Interviewer: How does a nanobody grip a surface where aromatic and aliphatic side chains sit beside acidic ones? The target is a bacterial DUF5678 domain-containing protein.

Its sequence is: MLKRGTPEFERYWEDQEWALDHYTELMAQYLDQWVAVVNKQVVAAGEGIKEARRVAKEKTGEEHIPVIFLEGSFRVY

The starting nanobody is: DVQLQESGGGLVQAGGSLRLSCAASGSVDDLNFMGWWRQAPGKEREFVARIRIDGKIKLADSVKGRFTISIDSAENTLALQMNRLKPEDTAVYYCFAFGGRIYWGQGTQVTVSS

Structure prediction before any mutation:
């Protein structure tokens, strides 16, 4: 669906990298929520992945939006 | 769900080497990144290295030139080669995987003695 080498492809990955680079900061603000990230910004957040994606698509018009869960704790097994 | 199993931790003298491994199983086709974080006693967890599934790598400045990260996509196995180890590298090393959500391993202890 996303074609390698396009701006849309690179933005999708860069937004995920941005979220990983800021995970601790995002977790402090959006604990236990799904956040949709577009252009290195949180554009929607919520307790459900579908709702966060839907709102983000409505706001930005983007088709491919990473939606990331901000989990607040490590799991040791 | 993704399960991560770490191995390769241990005790090594300063200047030595260790190779950590992390085997991923479960819903691995949805993963976009894998990597390592570490936590030293009394400190917050810190980023060590990550690899994007297409091969793009990021390393923390503190380990550049000493650590190498790689993935065997056929076996879904992540490796961290740690060379020229220092006492400050002593920590529990956690494998992570990311695909919309972070998955963590149980951690493996690395202890570097002087």
């Amino acid at each position: 669906m996303l074609k390698r080498g396009t701006p849309e492809f690179e933005r999708y990955w860069e937004d995920q990298e941005w979220a990983l680079d800021h995970y601790t900061e995002l977790m402090a603000q959006y604990l236990d929520q799904w956040v949709a990230v577009v252009n290195k910004q949180v554009v929607a957040a919520g307790e459900g992945i579908k709702e966060a994606r839907r709102v983000a698509k409505e706001k930005t018009g983007e088709e491919h939006i990473p939606v990331i869960f901000l989990e607040g704790s490590f799991r040791v097994y | 769900d993704v399960q991560l199993q770490e191995s390769g931790g241990g005790l090594v003298q300063a200047g030595g080497s260790l190779r950590l491994s992390c085997a991923a199983s479960g819903s691995v086709d949805d993963l976009n990144f894998m990597g390592w974080w570490r936590q030293a006693p009394g400190k917050e967890r810190e980023f060590v290295a990550r690899i994007r599934i297409d091969g793009k790598i990021k390393l923390a400045d503190s380990v550049k030139g000493r650590f190498t990260i790689s993935i065997d996509s056929a076996e879904n196995t992540l490796a961290l080669q740690m060379n020229r180890l220092k006492p400050e590298d002593t920590a529990v090393y956690y494998c992570f995987a990311f695909g919309g959500r972070i998955y963590w391993g149980q951690g493996t202890q690395v202890t570097v003695s002087s």

Designer: Its CDR1 lies against the target helix bearing W13, Q16, E17 and L20, CDR2 offers positive charges to the target's E17 and D21, and CDR3 reaches the strand bearing I68 and F69. Numbering is sequential, with no antibody scheme. All structures and effects here come from computation, not experiment.

Interviewer: What comes of F to M at position 98 with G to W at position 100, both in CDR3?

Designer: Predicted affinity falls. M98 keeps the contacts with target L20 and I68, and W100 reaches target I49, but the pose shifts and position 100 loses its backbone hydrogen bond to target F69. Neither mutation can be blamed alone.

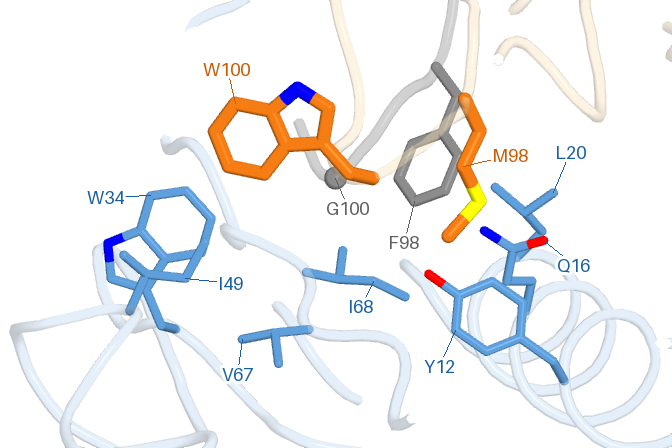
F to M at position 98 and G to W at position 100 near target L20, I49 and I68, with old side chains gray, new ones orange and target residues blue. Here and below, any dashes link polar atoms that lie close in one sampled model; the text follows the consensus of the predictions, so the two can differ.

Interviewer: And I to Q at position 102, also in CDR3?

Designer: Predicted affinity falls sharply. Isoleucine rests on target L20 and Y23. Glutamine hydrogen-bonds to Y23 and the target's F69 backbone, but leaves L20 as the pose shifts. The new bonds probably cannot repay the cost of burying a polar amide.

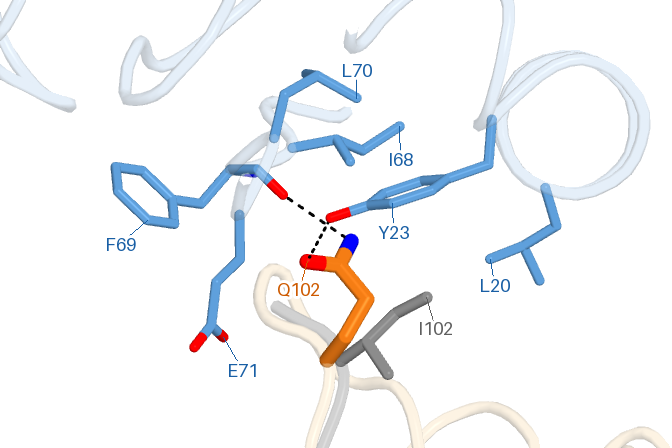
I to Q at position 102, near target L20, Y23 and F69.

Interviewer: What about G to V at position 100?

Designer: The calculation disfavors it. Valine touches target W34, but the backbone bond to F69 disappears, and the nanobody's F33 slips off target W13. A branched side chain may distort a backbone that glycine accommodates easily.

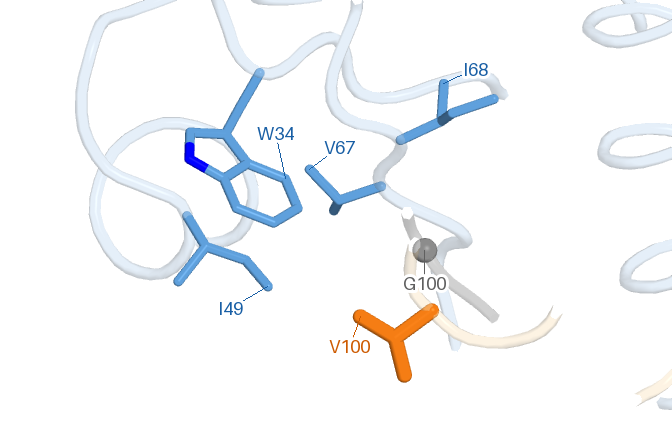
G to V at position 100, near target W34 and I68.

Interviewer: In CDR1, what does F to L at position 33 do?

Designer: It is strongly disfavored by the calculation. The ring spans target W13, Q16, E17 and L20, whereas leucine reaches only L20. Hydrophobicity alone seems insufficient without a broad, flat face.

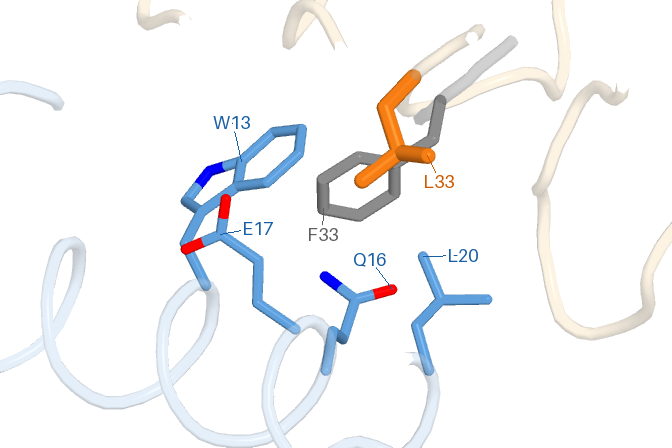
F to L at position 33, near target W13, Q16, E17 and L20.

Interviewer: How does G to R at position 99, in CDR3, fare?

Designer: Predicted affinity rises, and this becomes the parent sequence. Neither residue holds a steady contact with the target, but salt bridges appear from nanobody D54 to target R4 and from nanobody R101 to target E71. The effect may be indirect, through loop shape or overall charge.

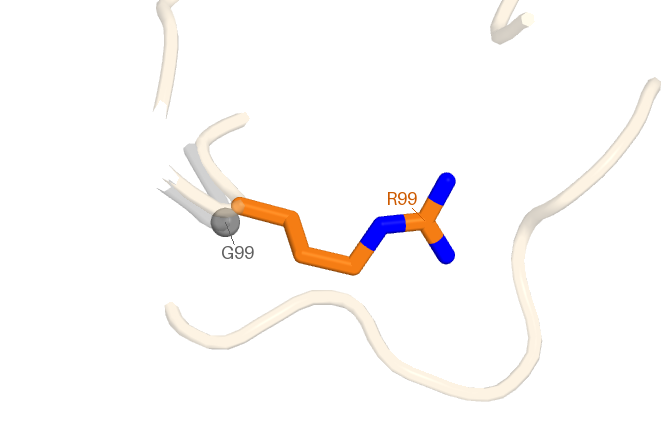
G to R at position 99, with no target residue near enough to draw.

Interviewer: In CDR2, what follows from R to Y at position 50?

Designer: The step is disfavored by the calculation. Tyrosine still lies against target E17, but a neutral ring cannot replace arginine's salt bridge to target D21. The nanobody's D54 also loses target R4.

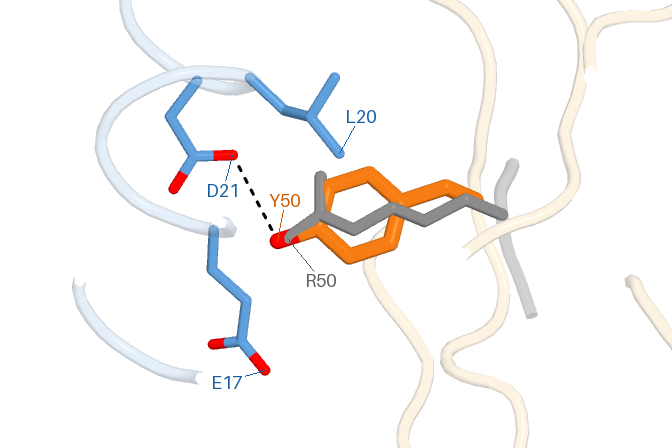
R to Y at position 50, near target E17, L20 and D21.

Interviewer: And R to I at position 50?

Designer: Predicted affinity falls a long way. Isoleucine only grazes target L20, and the salt bridge to D21 goes, as do those made by nanobody D54 and K56. Both replacements suggest that this position needs reach and positive charge.

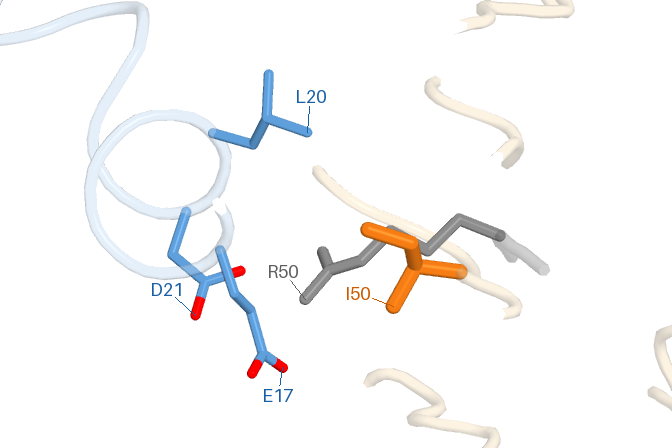
R to I at position 50, near target E17, L20 and D21.

Interviewer: Suppose D to I at position 54, in CDR2, comes with F to Y at position 98?

Designer: Predicted affinity falls. I54 gives up the salt bridge to target R4 and finds no lasting partner, while Y98 keeps target L20 and I68 and adds Q16. Nanobody I53 and K56 lose contacts too. This step cannot separate the two mutations.

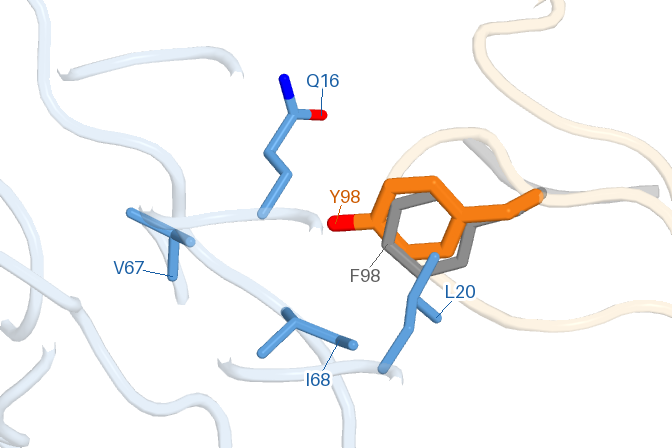
F to Y at position 98, near target Q16, L20 and I68.

Interviewer: What about I to N at position 53, in CDR2?

Designer: The calculation favors it, so it joins R99 in the parent sequence. Both side chains lie against target W13, and the contacts do not explain the gain. Perhaps a small polar residue suits a partly exposed loop position.

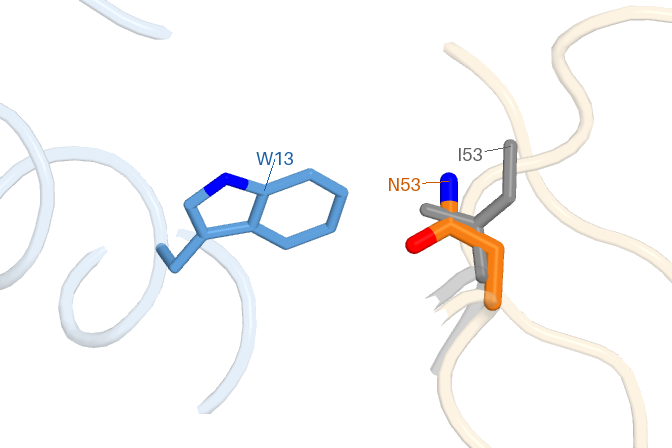
I to N at position 53, beside target W13.

Interviewer: And Y to F at position 103, in CDR3?

Designer: Predicted affinity is essentially unchanged, and the parent sequence keeps tyrosine. Neither ring engages the target consistently, so the hydroxyl appears to matter little.

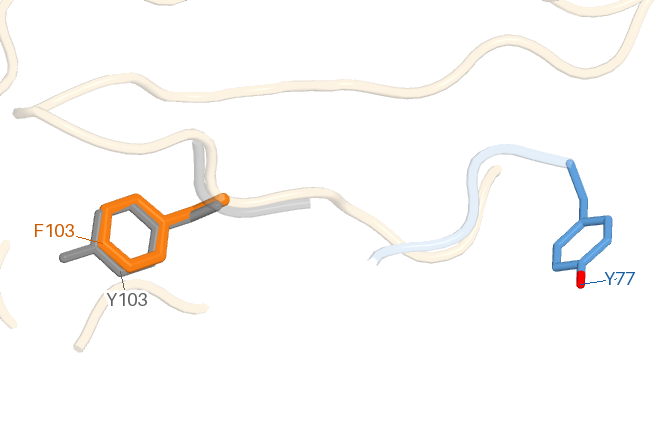
Y to F at position 103, near target Y77.

Interviewer: How about G to Y at position 100?

Designer: Predicted affinity holds about level, so glycine stays. Tyrosine adds contacts with target W34 and I49 while preserving the backbone bond to F69, which the valine and tryptophan variants lose. That bond seems to matter more than side-chain size.

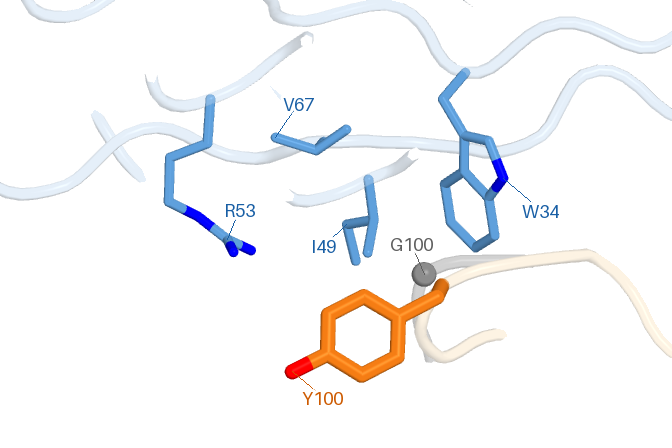
G to Y at position 100, near target W34 and I49.

Interviewer: What happens with N to D at position 32, in CDR1, plus I to M at position 102?

Designer: Predicted affinity rises, and both enter the parent sequence. D32 stays against target W13 but drops asparagine's hydrogen bond to Q16. M102 rests on target Y23, as isoleucine does in the parent, and remains nonpolar. The contacts reveal no clear cause, and neither mutation can take the credit alone.

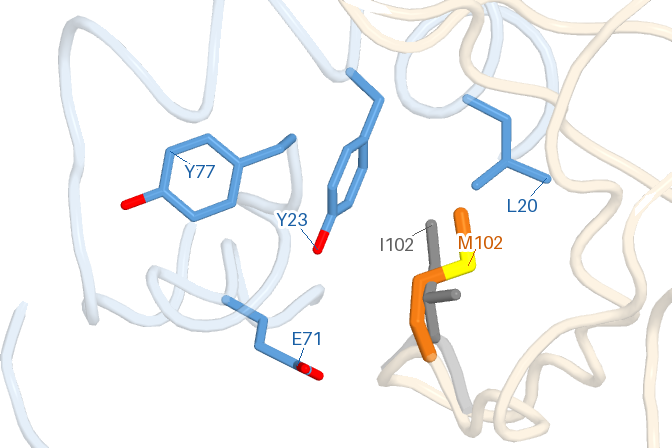
I to M at position 102, near target L20 and Y23.

Interviewer: And F to M at position 33 with R to K at position 50?

Designer: The pair is heavily disfavored by the calculation, which finds no reliable binding arrangement. In the parent sequence, F33 covers the target helix and R50 touches L20 and pairs with D21. Lysine keeps the charge, but with the ring also gone, its own effect is unknown.

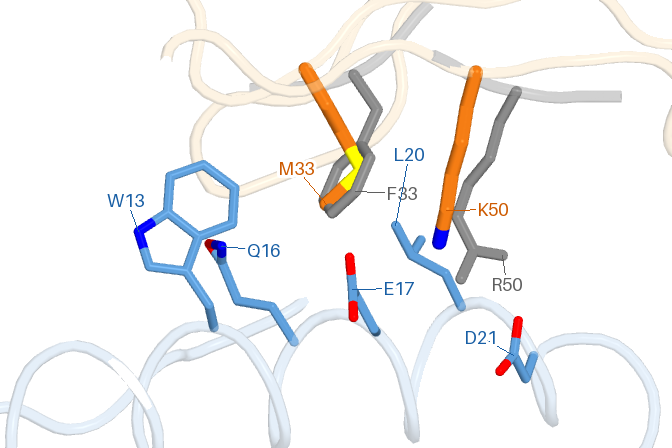
F to M at position 33 and R to K at position 50, near target W13, E17, L20 and D21.

Interviewer: Within CDR2, what of R to M at position 52 with K to Y at position 56?

Designer: Predicted affinity falls steeply, and the model cannot place the nanobody with confidence. Both original residues form salt bridges to target E17, and R52 also lies against W13. Removing both charges plausibly leaves E17 poorly compensated, though their separate shares are unclear.

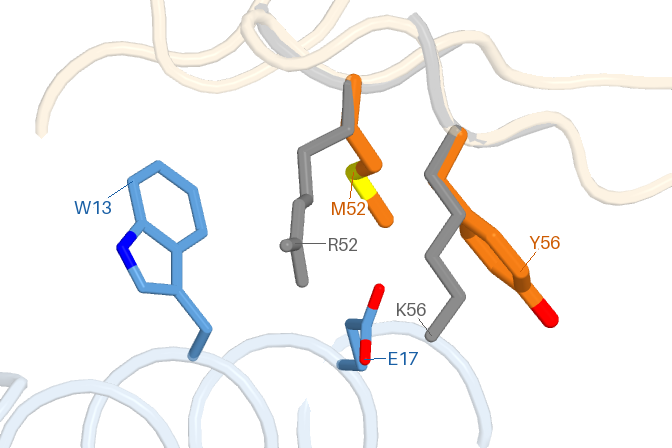
R to M at position 52 and K to Y at position 56, laid onto the parent's pose near target W13 and E17.

Interviewer: What does F to N at position 33 give?

Designer: A fall in predicted affinity. Asparagine merely brushes target Q16 and L20, abandoning W13 and E17, and nanobody R101 loses target E71. Like leucine, it seems too small to cover the helix.

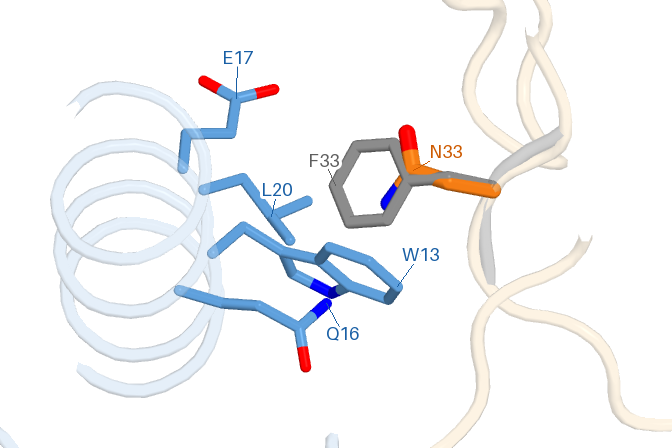
F to N at position 33, near target W13, Q16, E17 and L20.

Interviewer: And M to E at position 102?

Designer: The calculation strongly disfavors it. Glutamate still touches target Y23, but the nanobody's framework W37 loses both Y23 and F74. Together with the glutamine result, this suggests that polar groups suit this aromatic patch badly.

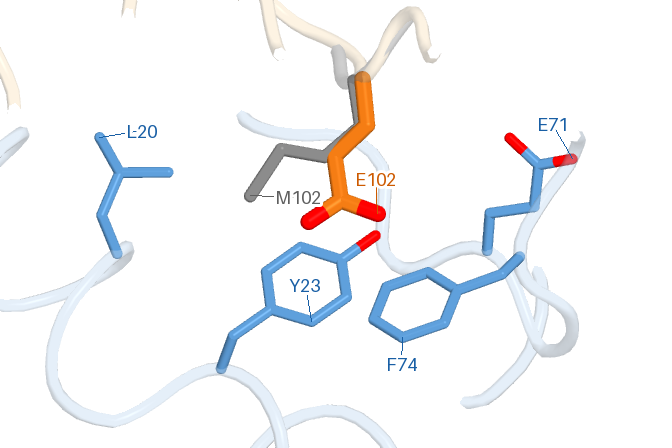
M to E at position 102, near target L20, Y23 and F74.

Interviewer: What about F to Y at position 98 by itself?

Designer: Predicted affinity falls markedly. Tyrosine hydrogen-bonds to target Q16 and keeps I68 but loses L20, while nanobody R101 loses target E71. The hydroxyl may be awkward to bury here, which would fit the earlier paired step, although L20 contact survives there.

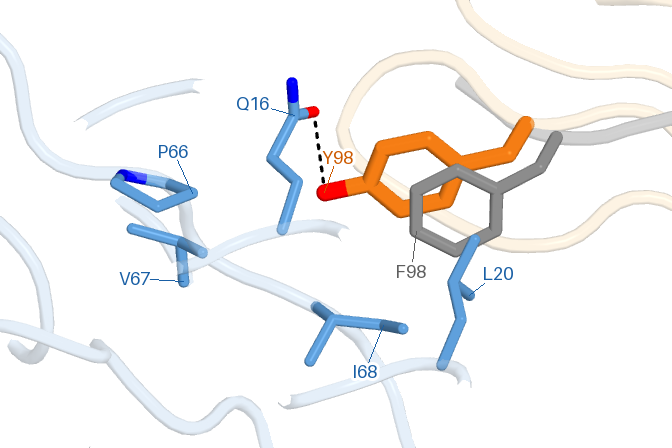
F to Y at position 98, near target Q16, L20 and I68.

Interviewer: Which design comes out best overall?

Designer: The one carrying D32, N53, R99 and M102. Its predicted affinity is far above the starting design's, and its interface is modelled with confidence.

Its sequence is: DVQLQESGGGLVQAGGSLRLSCAASGSVDDLDFMGWWRQAPGKEREFVARIRNDGKIKLADSVKGRFTISIDSAENTLALQMNRLKPEDTAVYYCFAFRGRMYWGQGTQVTVSS

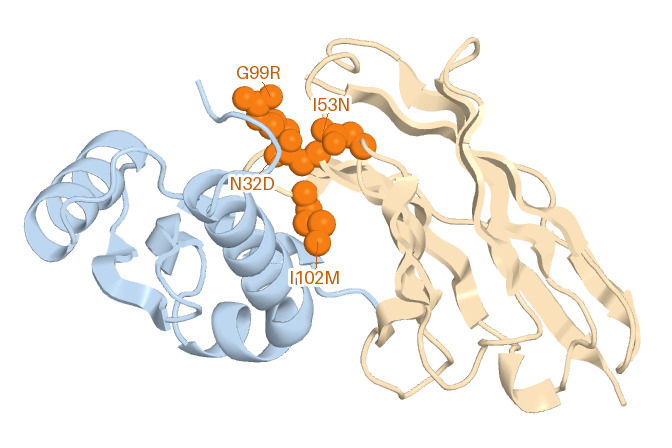
The final complex, with the target pale blue, the nanobody pale orange and side chains that differ from the start as orange spheres.

Interviewer: So what does this target want from a binder?

Designer: The predictions favor a hydrophobic center bordered by matching charges. The nanobody's F33 covers the target helix from W13 to L20, F98 spans target L20 and I68, and a nonpolar residue at 102 meets target Y23. Framework W37, R45 and W104 gather around target F74.

On the charged border, the favored design sets R50 and K58 against target D21, R52 and K56 against target E17, D54 against target R4, and R101 against target E71. Position 100 does best with a residue that preserves the backbone bond to target F69. Arginine at 99 and asparagine at 53 are favored for less obvious reasons.

The predictions argue against shrinking the ring at 33, adding a hydroxyl at 98, making 102 polar or acidic, and removing CDR2's positive charges, even where the replacement brings a new hydrogen bond or contact.